Substitutions in a minibinder against an actinomycete OB-fold protein

The target is a Zn-ribbon domain-containing OB-fold protein from Actinomycetes.

Target sequence: MDPSPFSGGTMDLRDVPAPDLDDPLFQGYWAGTAKGKLILPRCSGCERMNWPPRAMCPHCRSLKFEWEEHRPSGTLFSWTVVGRATAPGYREVPYTVGIIALDDAPVRLMGTVVGVEPDDIAMDMPLSARFTKAGSSLEFTVVQWGPALSRPVSSI

Starting binder sequence: REIEVDIPEHPFYIRHETNDKDDAAFLDIVLEIVEYALKGLKDKEIKEEILEAIRKAVDEDIRSQ

Predicted starting complex, target first:
Amino acid sequence: MDPSPFSGGTMDLRDVPAPDLDDPLFQGYWAGTAKGKLILPRCSGCERMNWPPRAMCPHCRSLKFEWEEHRPSGTLFSWTVVGRATAPGYREVPYTVGIIALDDAPVRLMGTVVGVEPDDIAMDMPLSARFTKAGSSLEFTVVQWGPALSRPVSSI
Amino acid sequence: REIEVDIPEHPFYIRHETNDKDDAAFLDIVLEIVEYALKGLKDKEIKEEILEAIRKAVDEDIRSQ
């Protein structure tokens, strides 16, 4: 049986373009992913989550935000299967980019969807985050989303 | 809701799926994902051509409703 082009597709994450890791608006997020944690900003003035991060809360105009950890789980809100692409870092097509609605906050995050065949992807499918090293000259940790992994405690 | 866009010139092909019924949100979401997929593409002219083709395809899909 030949594997599907979508099944277990391999991406060379060393070719993924690095974000601006020094951007102060995103510092808490990237520091979080480096520790395997999803850390997102909450406005200290009105307690609303702000994603993407902003210098001033658009609701209450506070300049103060608290970075807090959230469970790395959500459901698939929408997705796009890319069948042909020229962007570096995603050498094997096809691949999937999704928007994930977080379970414990009113935040939608974007990232690649892995570990599931495109024909098996479903609306509102539960997904969990995976923290994967990426980049080459400037290393960072990217979040990918996939079905929760489950395995027996007694063996690997 | 589903849309397929094929741009053979660059090449670029997508299939997008969502349960969102808001036409304005639909366009915004598709463009946001495509910009994510094109992250790292250094040729800004090609990137803009792809984004414009996507916008046209989505606008056409909305009008055909």
């Amino acid at each position: 049986m030949d594997p599907s082009p979508f099944s277990g597709g391999t991406m060379d994450l060393r070719d993924v373009p690095a974000p601006d890791l020094d951007d102060p608006l995103f510092q808490g997020y990237w520091a979080g992913t480096a520790k395997g944690k999803l850390i997102l900003p909450r406005c200290s003035g009105c307690e609303r989550m702000n994603w993407p991060p902003r210098a001033m809360c658009p609701h209450c105009r506070s300049l103060k935000f608290e970075w807090e950890e959230h469970r790395p789980s959500g459901t698939l809100f929408s997705w796009t299967v890319v069948g042909r692409a020229t962007a570096p870092g995603y050498r094997e097509v096809p691949y999937t980019v999704g928007i994930i609605a977080l379970d414990d906050a009113p935040v939608r995050l974007m990232g690649t969807v892995v570990g599931v065949e495109p024909d098996d992807i479903a609306m509102d499918m539960p997904l969990s985050a995976r923290f994967t090293k990426a980049g080459s000259s400037l290393e960072f940790t990217v979040v990918q989303w996939g079905p929760a992994l489950s395995r027996p405690v007694s063996s690997i | 809701r589903e849309i397929e866009v094929d741009i053979p010139e660059h090449p670029f092909y997508i299939r997008h799926e969502t349960n969102d019924k808001d036409d304005a949100a639909f366009l915004d979401i598709v463009l946001e994902i495509v910009e994510y997929a094109l992250k790292g593409l250094k040729d800004k002219e090609i990137k803009e051509e792809i984004l414009e083709a996507i916008r046209k395809a989505v606008d056409e899909d909305i009008r055909s409703q």

All structures and binding effects are computed, not measured, and may be mistaken.

1. The first mutant combines R15→A in the binder's second strand with I29→F and I33→H in its first helix. R15 pairs backbones with target V81, I29 touches target F77 and I99, and I33 lies against target W79, T80, V97, I99 and M110. The result is a large loss of predicted affinity. No reliable complex emerges, perhaps because rings fit this largely hydrophobic patch poorly.

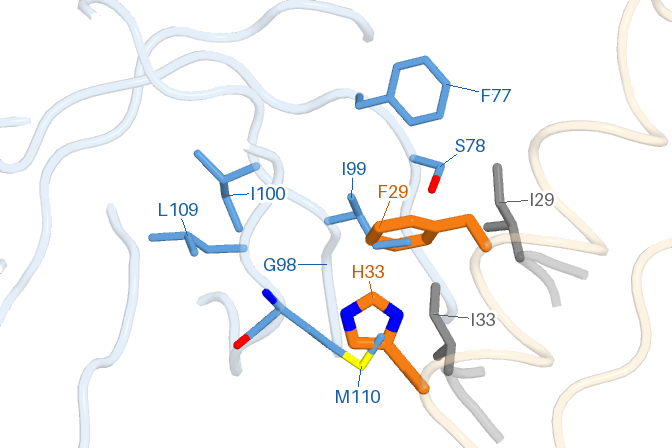
Binder I33→H and I29→F on the earlier pose near target F77, I99 and M110, with old side chains gray, new ones orange and target residues blue. In every panel, a dashed line is a polar contact in that particular model; the discussion ignores those that don't recur across predictions.

2. The first helix receives A25→R, E32→D and I33→L. A25 has no stable contact, E32 touches target M110, and I33 occupies the hydrophobic patch. According to the prediction, the binder holds the target better, and all three substitutions are kept. L33 additionally reaches target S78 and G98, while the other two gain nothing, so leucine's shape is a plausible cause.

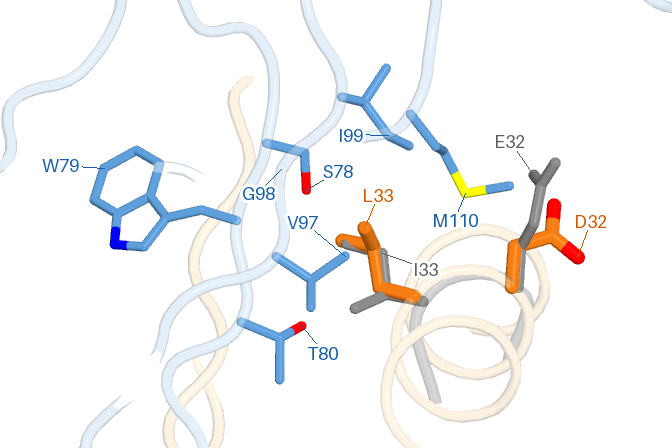
Binder I33→L and E32→D with target S78, G98, I99 and M110.

3. P11→N, Y13→E and N19→K lie in and around the second strand. P11 grazes target R84 to T86, Y13 pairs with target G83 and R84, and N19 contacts target F77, M123 and D124. The substitutions yield a binder predicted to roughly match the best design so far, and are not kept. N11 gains hydrogen bonds and K19 a salt bridge to target D124, possibly offset by contacts lost elsewhere.

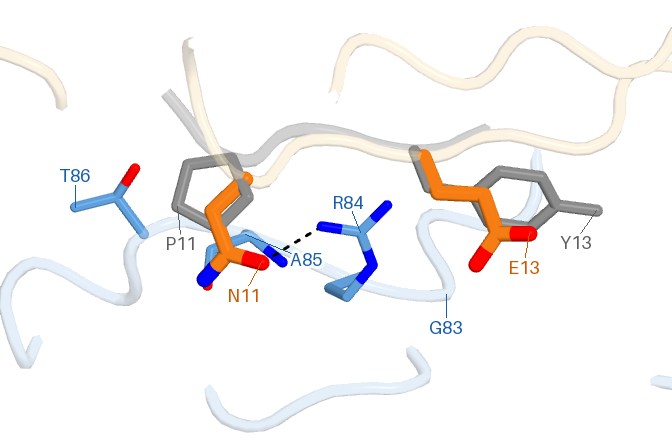
Binder Y13→E and P11→N with target G83, R84, A85 and T86.

4. D6→Q alters a first-strand residue salt-bridged to target R84, while H10→L in a loop and T18→M in the second strand alter hydrogen-bond partners of target T86 and S78. The computed verdict is strongly unfavorable. The binder cannot be placed reliably, and removing polar anchors at both ends of the paired strand may be why.

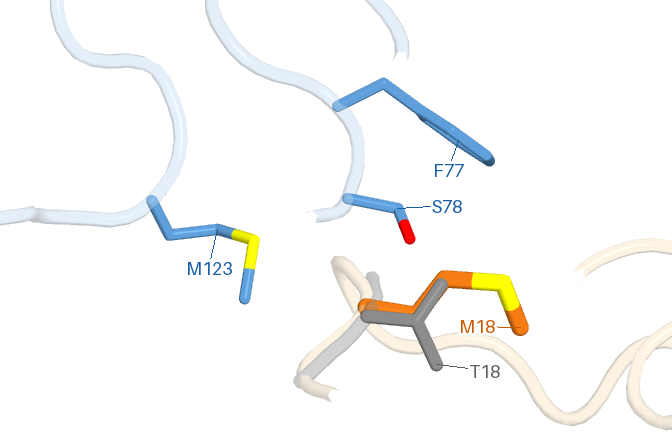
Binder T18→M with target F77, S78 and M123.

5. The second strand receives F12→V, H16→Q and T18→H. F12 rests on target V82 and A85, H16 hydrogen-bonds to target S78, W79 and T80, and T18 to S78. Predicted affinity falls sharply. Q16 and H18 preserve those bonds, but V12 only grazes target R84, from which binder Y13 detaches. Lost aromatic packing is a likely contributor.

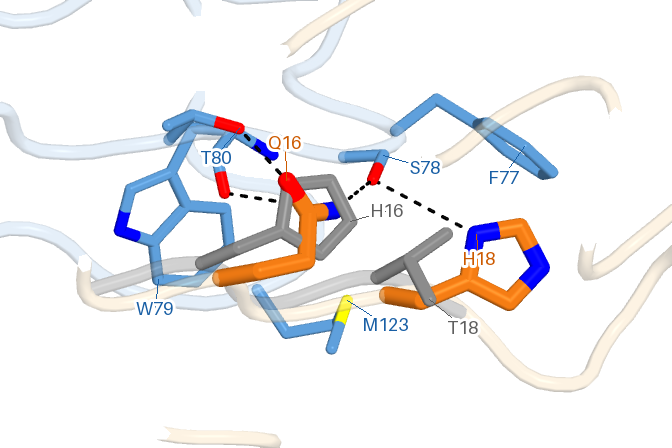
Binder H16→Q and T18→H with target F77, S78, W79 and T80.

6. I14→M and R15→Q change strand residues lying along target T80 to V82, and Y36→S changes a helix residue covering target V97, M110 and G111. The prediction makes this binder much worse at holding the target. No dependable complex forms. Serine is probably too small to replace the ring, although the strand substitutions may also matter.

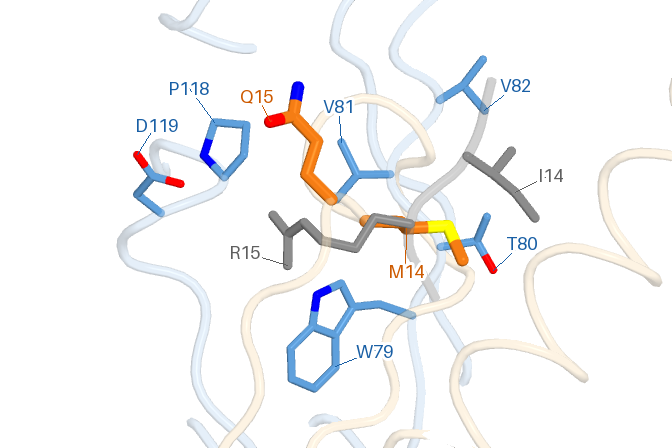
Binder R15→Q and I14→M on the earlier pose, with target T80, V81 and V82.

7. R15→N changes the strand partner of target V81, and D20→A a loop residue touching target F77. Together they yield a far looser binder in the model. Its placement is uncertain, so contacts offer no explanation, but asparagine's low strand propensity could weaken the backbone pairing.

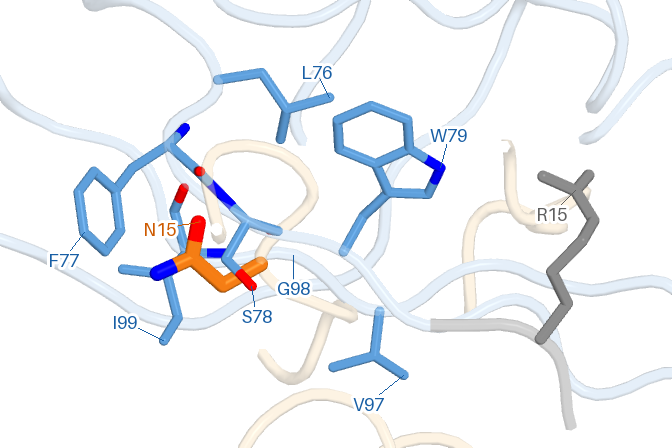
Binder R15→N on the earlier pose, with target F77, S78 and W79.

8. Y36→F and A37→G alter the end of the first helix, where Y36 covers target V97, M110 and G111, and A37 meets target Y95 through packing and a backbone hydrogen bond. The predicted verdict is strongly unfavorable. No convincing binding mode remains, possibly because glycine destabilizes the helix and removes a packing methyl group.

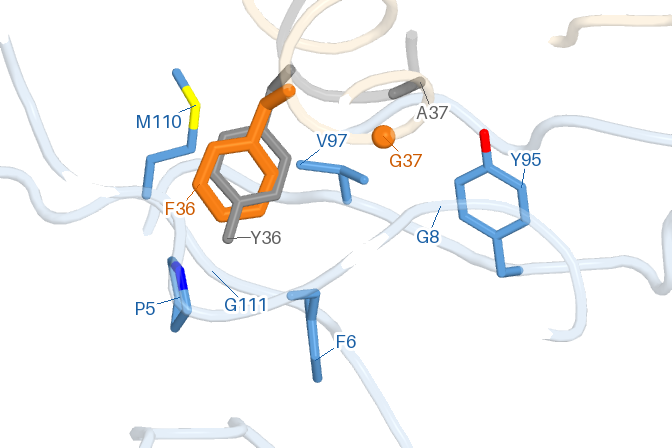
Binder Y36→F and A37→G with target Y95, V97 and M110.

9. A37→G now accompanies E17→D in the strand and K39→S in the loop after the first helix. A37 contacts target Y95, E17 bonds to target S78 and W79, and K39 brushes target P17. Predicted affinity drops steeply. The binder shifts, G37 only skims the surface, and binder D6 loses its salt bridge. Glycine is again suspect, though not tested alone.

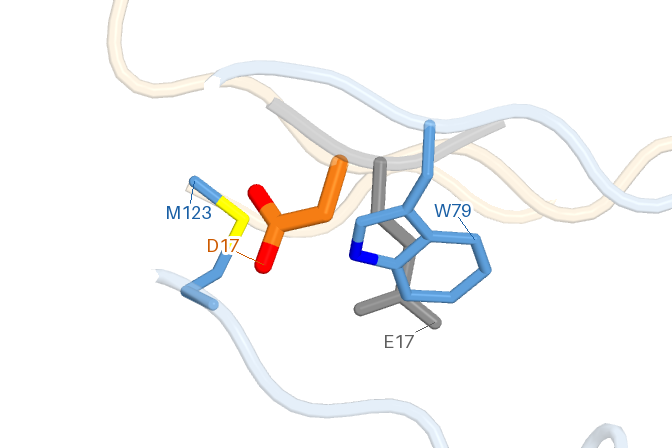
Binder E17→D with target W79 and M123.

10. H10→F, R15→L and A37→S replace loop, strand and helix residues whose backbones bond to target T86, V81 and Y95, respectively. According to the prediction, the binder holds the target far less well. Without a trustworthy complex the cause is unclear, but side chains may influence how well such backbone bonds are positioned.

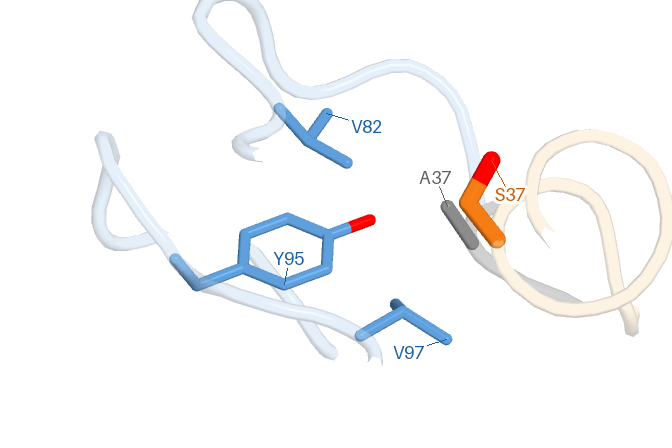
Binder A37→S with target V82, Y95 and V97.

11. I29→L and Y36→I alter the first helix, where I29 touches target F77 and Y36 covers target V97, M110 and G111. The pair yields a binder expected to be looser. L29 adds target I99, but I36 no longer reaches G111, suggesting that a short branched side chain replaces the ring poorly.

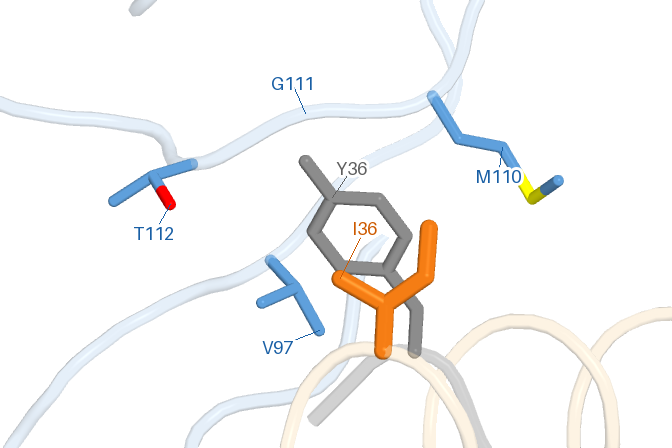
Binder Y36→I with target V97, M110 and G111.

12. N19→K and G40→F lie in separate loops. N19 contacts target F77 and M123 and hydrogen-bonds to D124, while G40 scarcely reaches target P17 and P88. The computed verdict is favorable, and both are carried forward. K19 forms a salt bridge with target D124, and F40 nestles among target M11, V16, P17 and Y90. This new hydrophobic packing may be the larger contribution, since mutant 3 also contains K19 and shows no net gain.

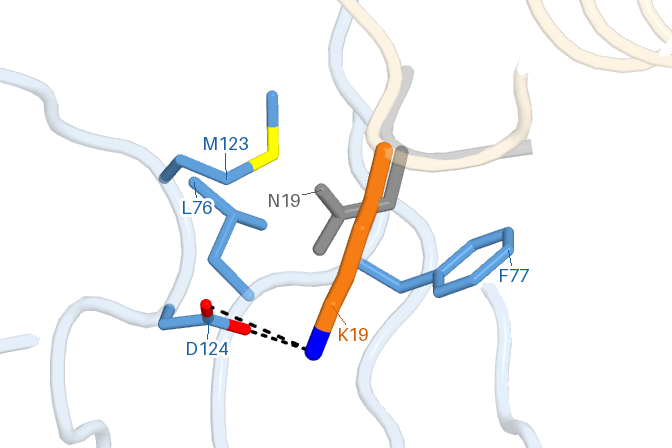
Binder N19→K with target F77, M123 and D124.

13. D20→E lengthens the loop residue touching target F77, and I46→E puts a charge where the second helix rests on target T86. Predicted affinity stays about level, and neither is adopted. E20 keeps its contact while E46 nearly loses its own, suggesting that the latter contributes little.

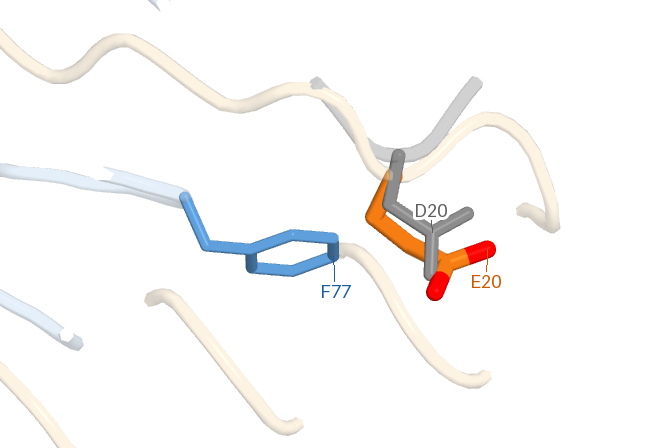
Binder D20→E with target F77.

14. H16→K, A37→R and I46→L span the second strand and both helices. H16 bonds to target W79 and T80, A37 to target Y90 and Y95, and I46 touches target T86. The model makes the binder much worse at holding the target. It finds no reliable arrangement. Arginine may be too bulky for alanine's site, and lysine may not reproduce histidine's hydrogen bonds.

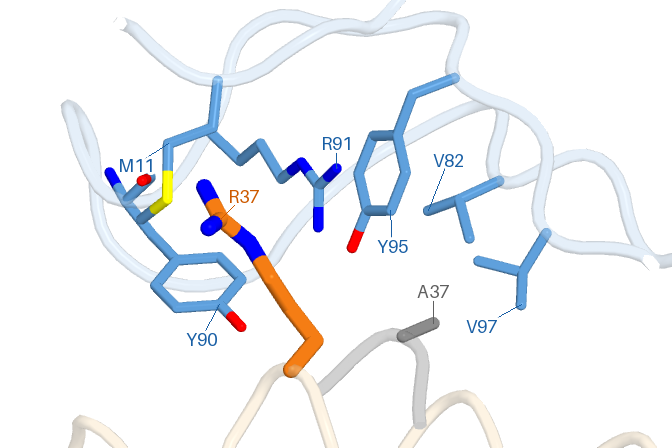
Binder A37→R on the earlier pose, with target Y90, Y95 and V97.

15. The helix substitution Y36→F joins the loop substitutions D20→E and K39→R. Y36 covers target V97, M110 and G111, D20 touches target F77, and K39 brushes target Y90. These yield a binder predicted to be tighter, and all are kept. F36 and E20 retain the same partners, while R39 approaches the like-charged target R91, so their own contacts do not explain the gain. A subtle repositioning might, as binder H16, I29 and A37 gain target S78, I99 and V97, respectively.

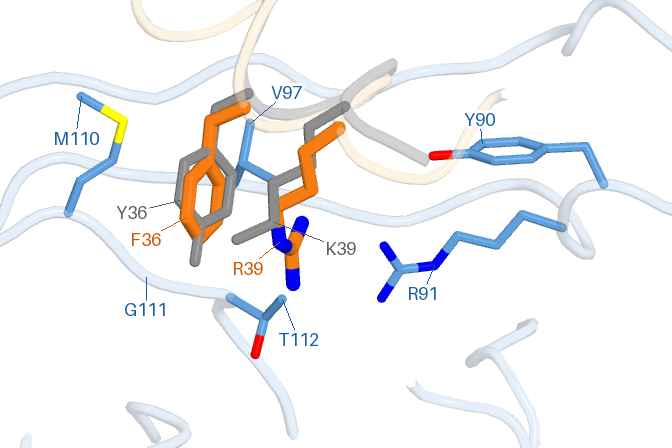
Binder Y36→F and K39→R with target Y90, R91, V97 and M110.

16. E35→D changes a helix residue without lasting target contact, and L41→M a loop residue resting on target T86 and Y90. The predicted verdict is neutral, and the best design so far stands. D35 remains unengaged and M41 keeps both partners, consistent with conservative exchanges.

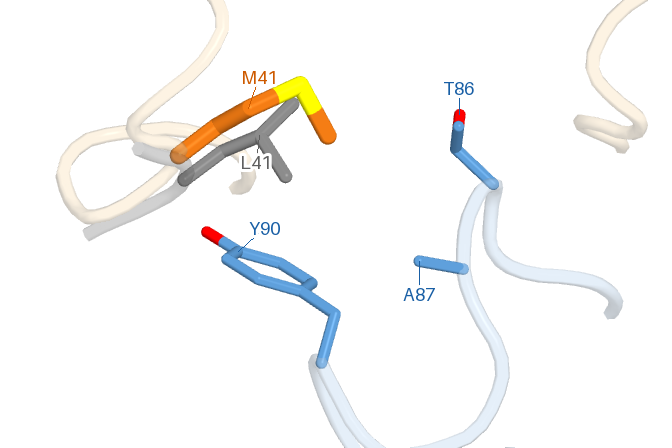
Binder L41→M with target T86, A87 and Y90.

The best design overall is mutant 15, predicted to bind far better than the start. It carries N19→K, D20→E, A25→R, E32→D, I33→L, Y36→F, K39→R and G40→F.

Final sequence: REIEVDIPEHPFYIRHETKEKDDARFLDIVLDLVEFALRFLKDKEIKEEILEAIRKAVDEDIRSQ

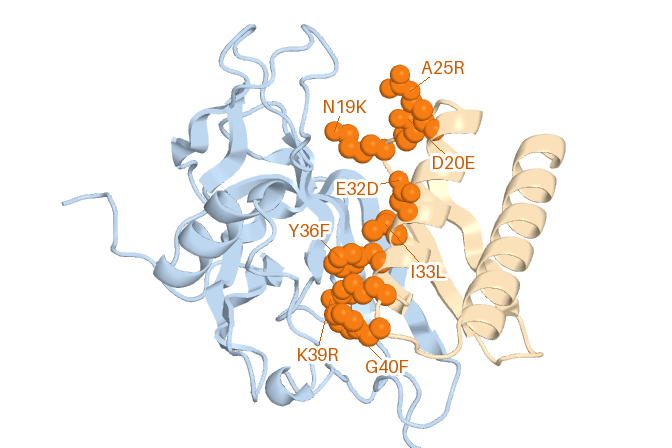
The final complex, with the target pale blue, the binder pale orange and substituted side chains as orange spheres.

The predictions favor a binder whose strand pairs along target F77 to R84. Binder F12 and I14 supply hydrophobic packing at target V82, and binder H16 and T18 supply hydrogen bonds around target S78. Complementary charges flank the strand, with binder D6 facing target R84 and binder K19 facing target D124.

They also favor a hydrophobic helix face, with aliphatic residues at binder positions 29 and 33 over target I99, an aromatic ring at 36 over target V97 and M110, and alanine at 37 against target Y95. The ring needs no hydroxyl. A large hydrophobic residue at binder position 40 extends the interface toward target M11, V16, P17 and Y90, whereas binder positions 35, 41 and 46 appear tolerant of the substitutions tried.

The predictions disfavor mutants that lose the ring at binder position 12 or 36, or introduce rings at 29 and 33 together. Every mutant replacing binder R15 or A37 also fares far worse. Because substitutions always come in groups, each of these preferences remains an inference.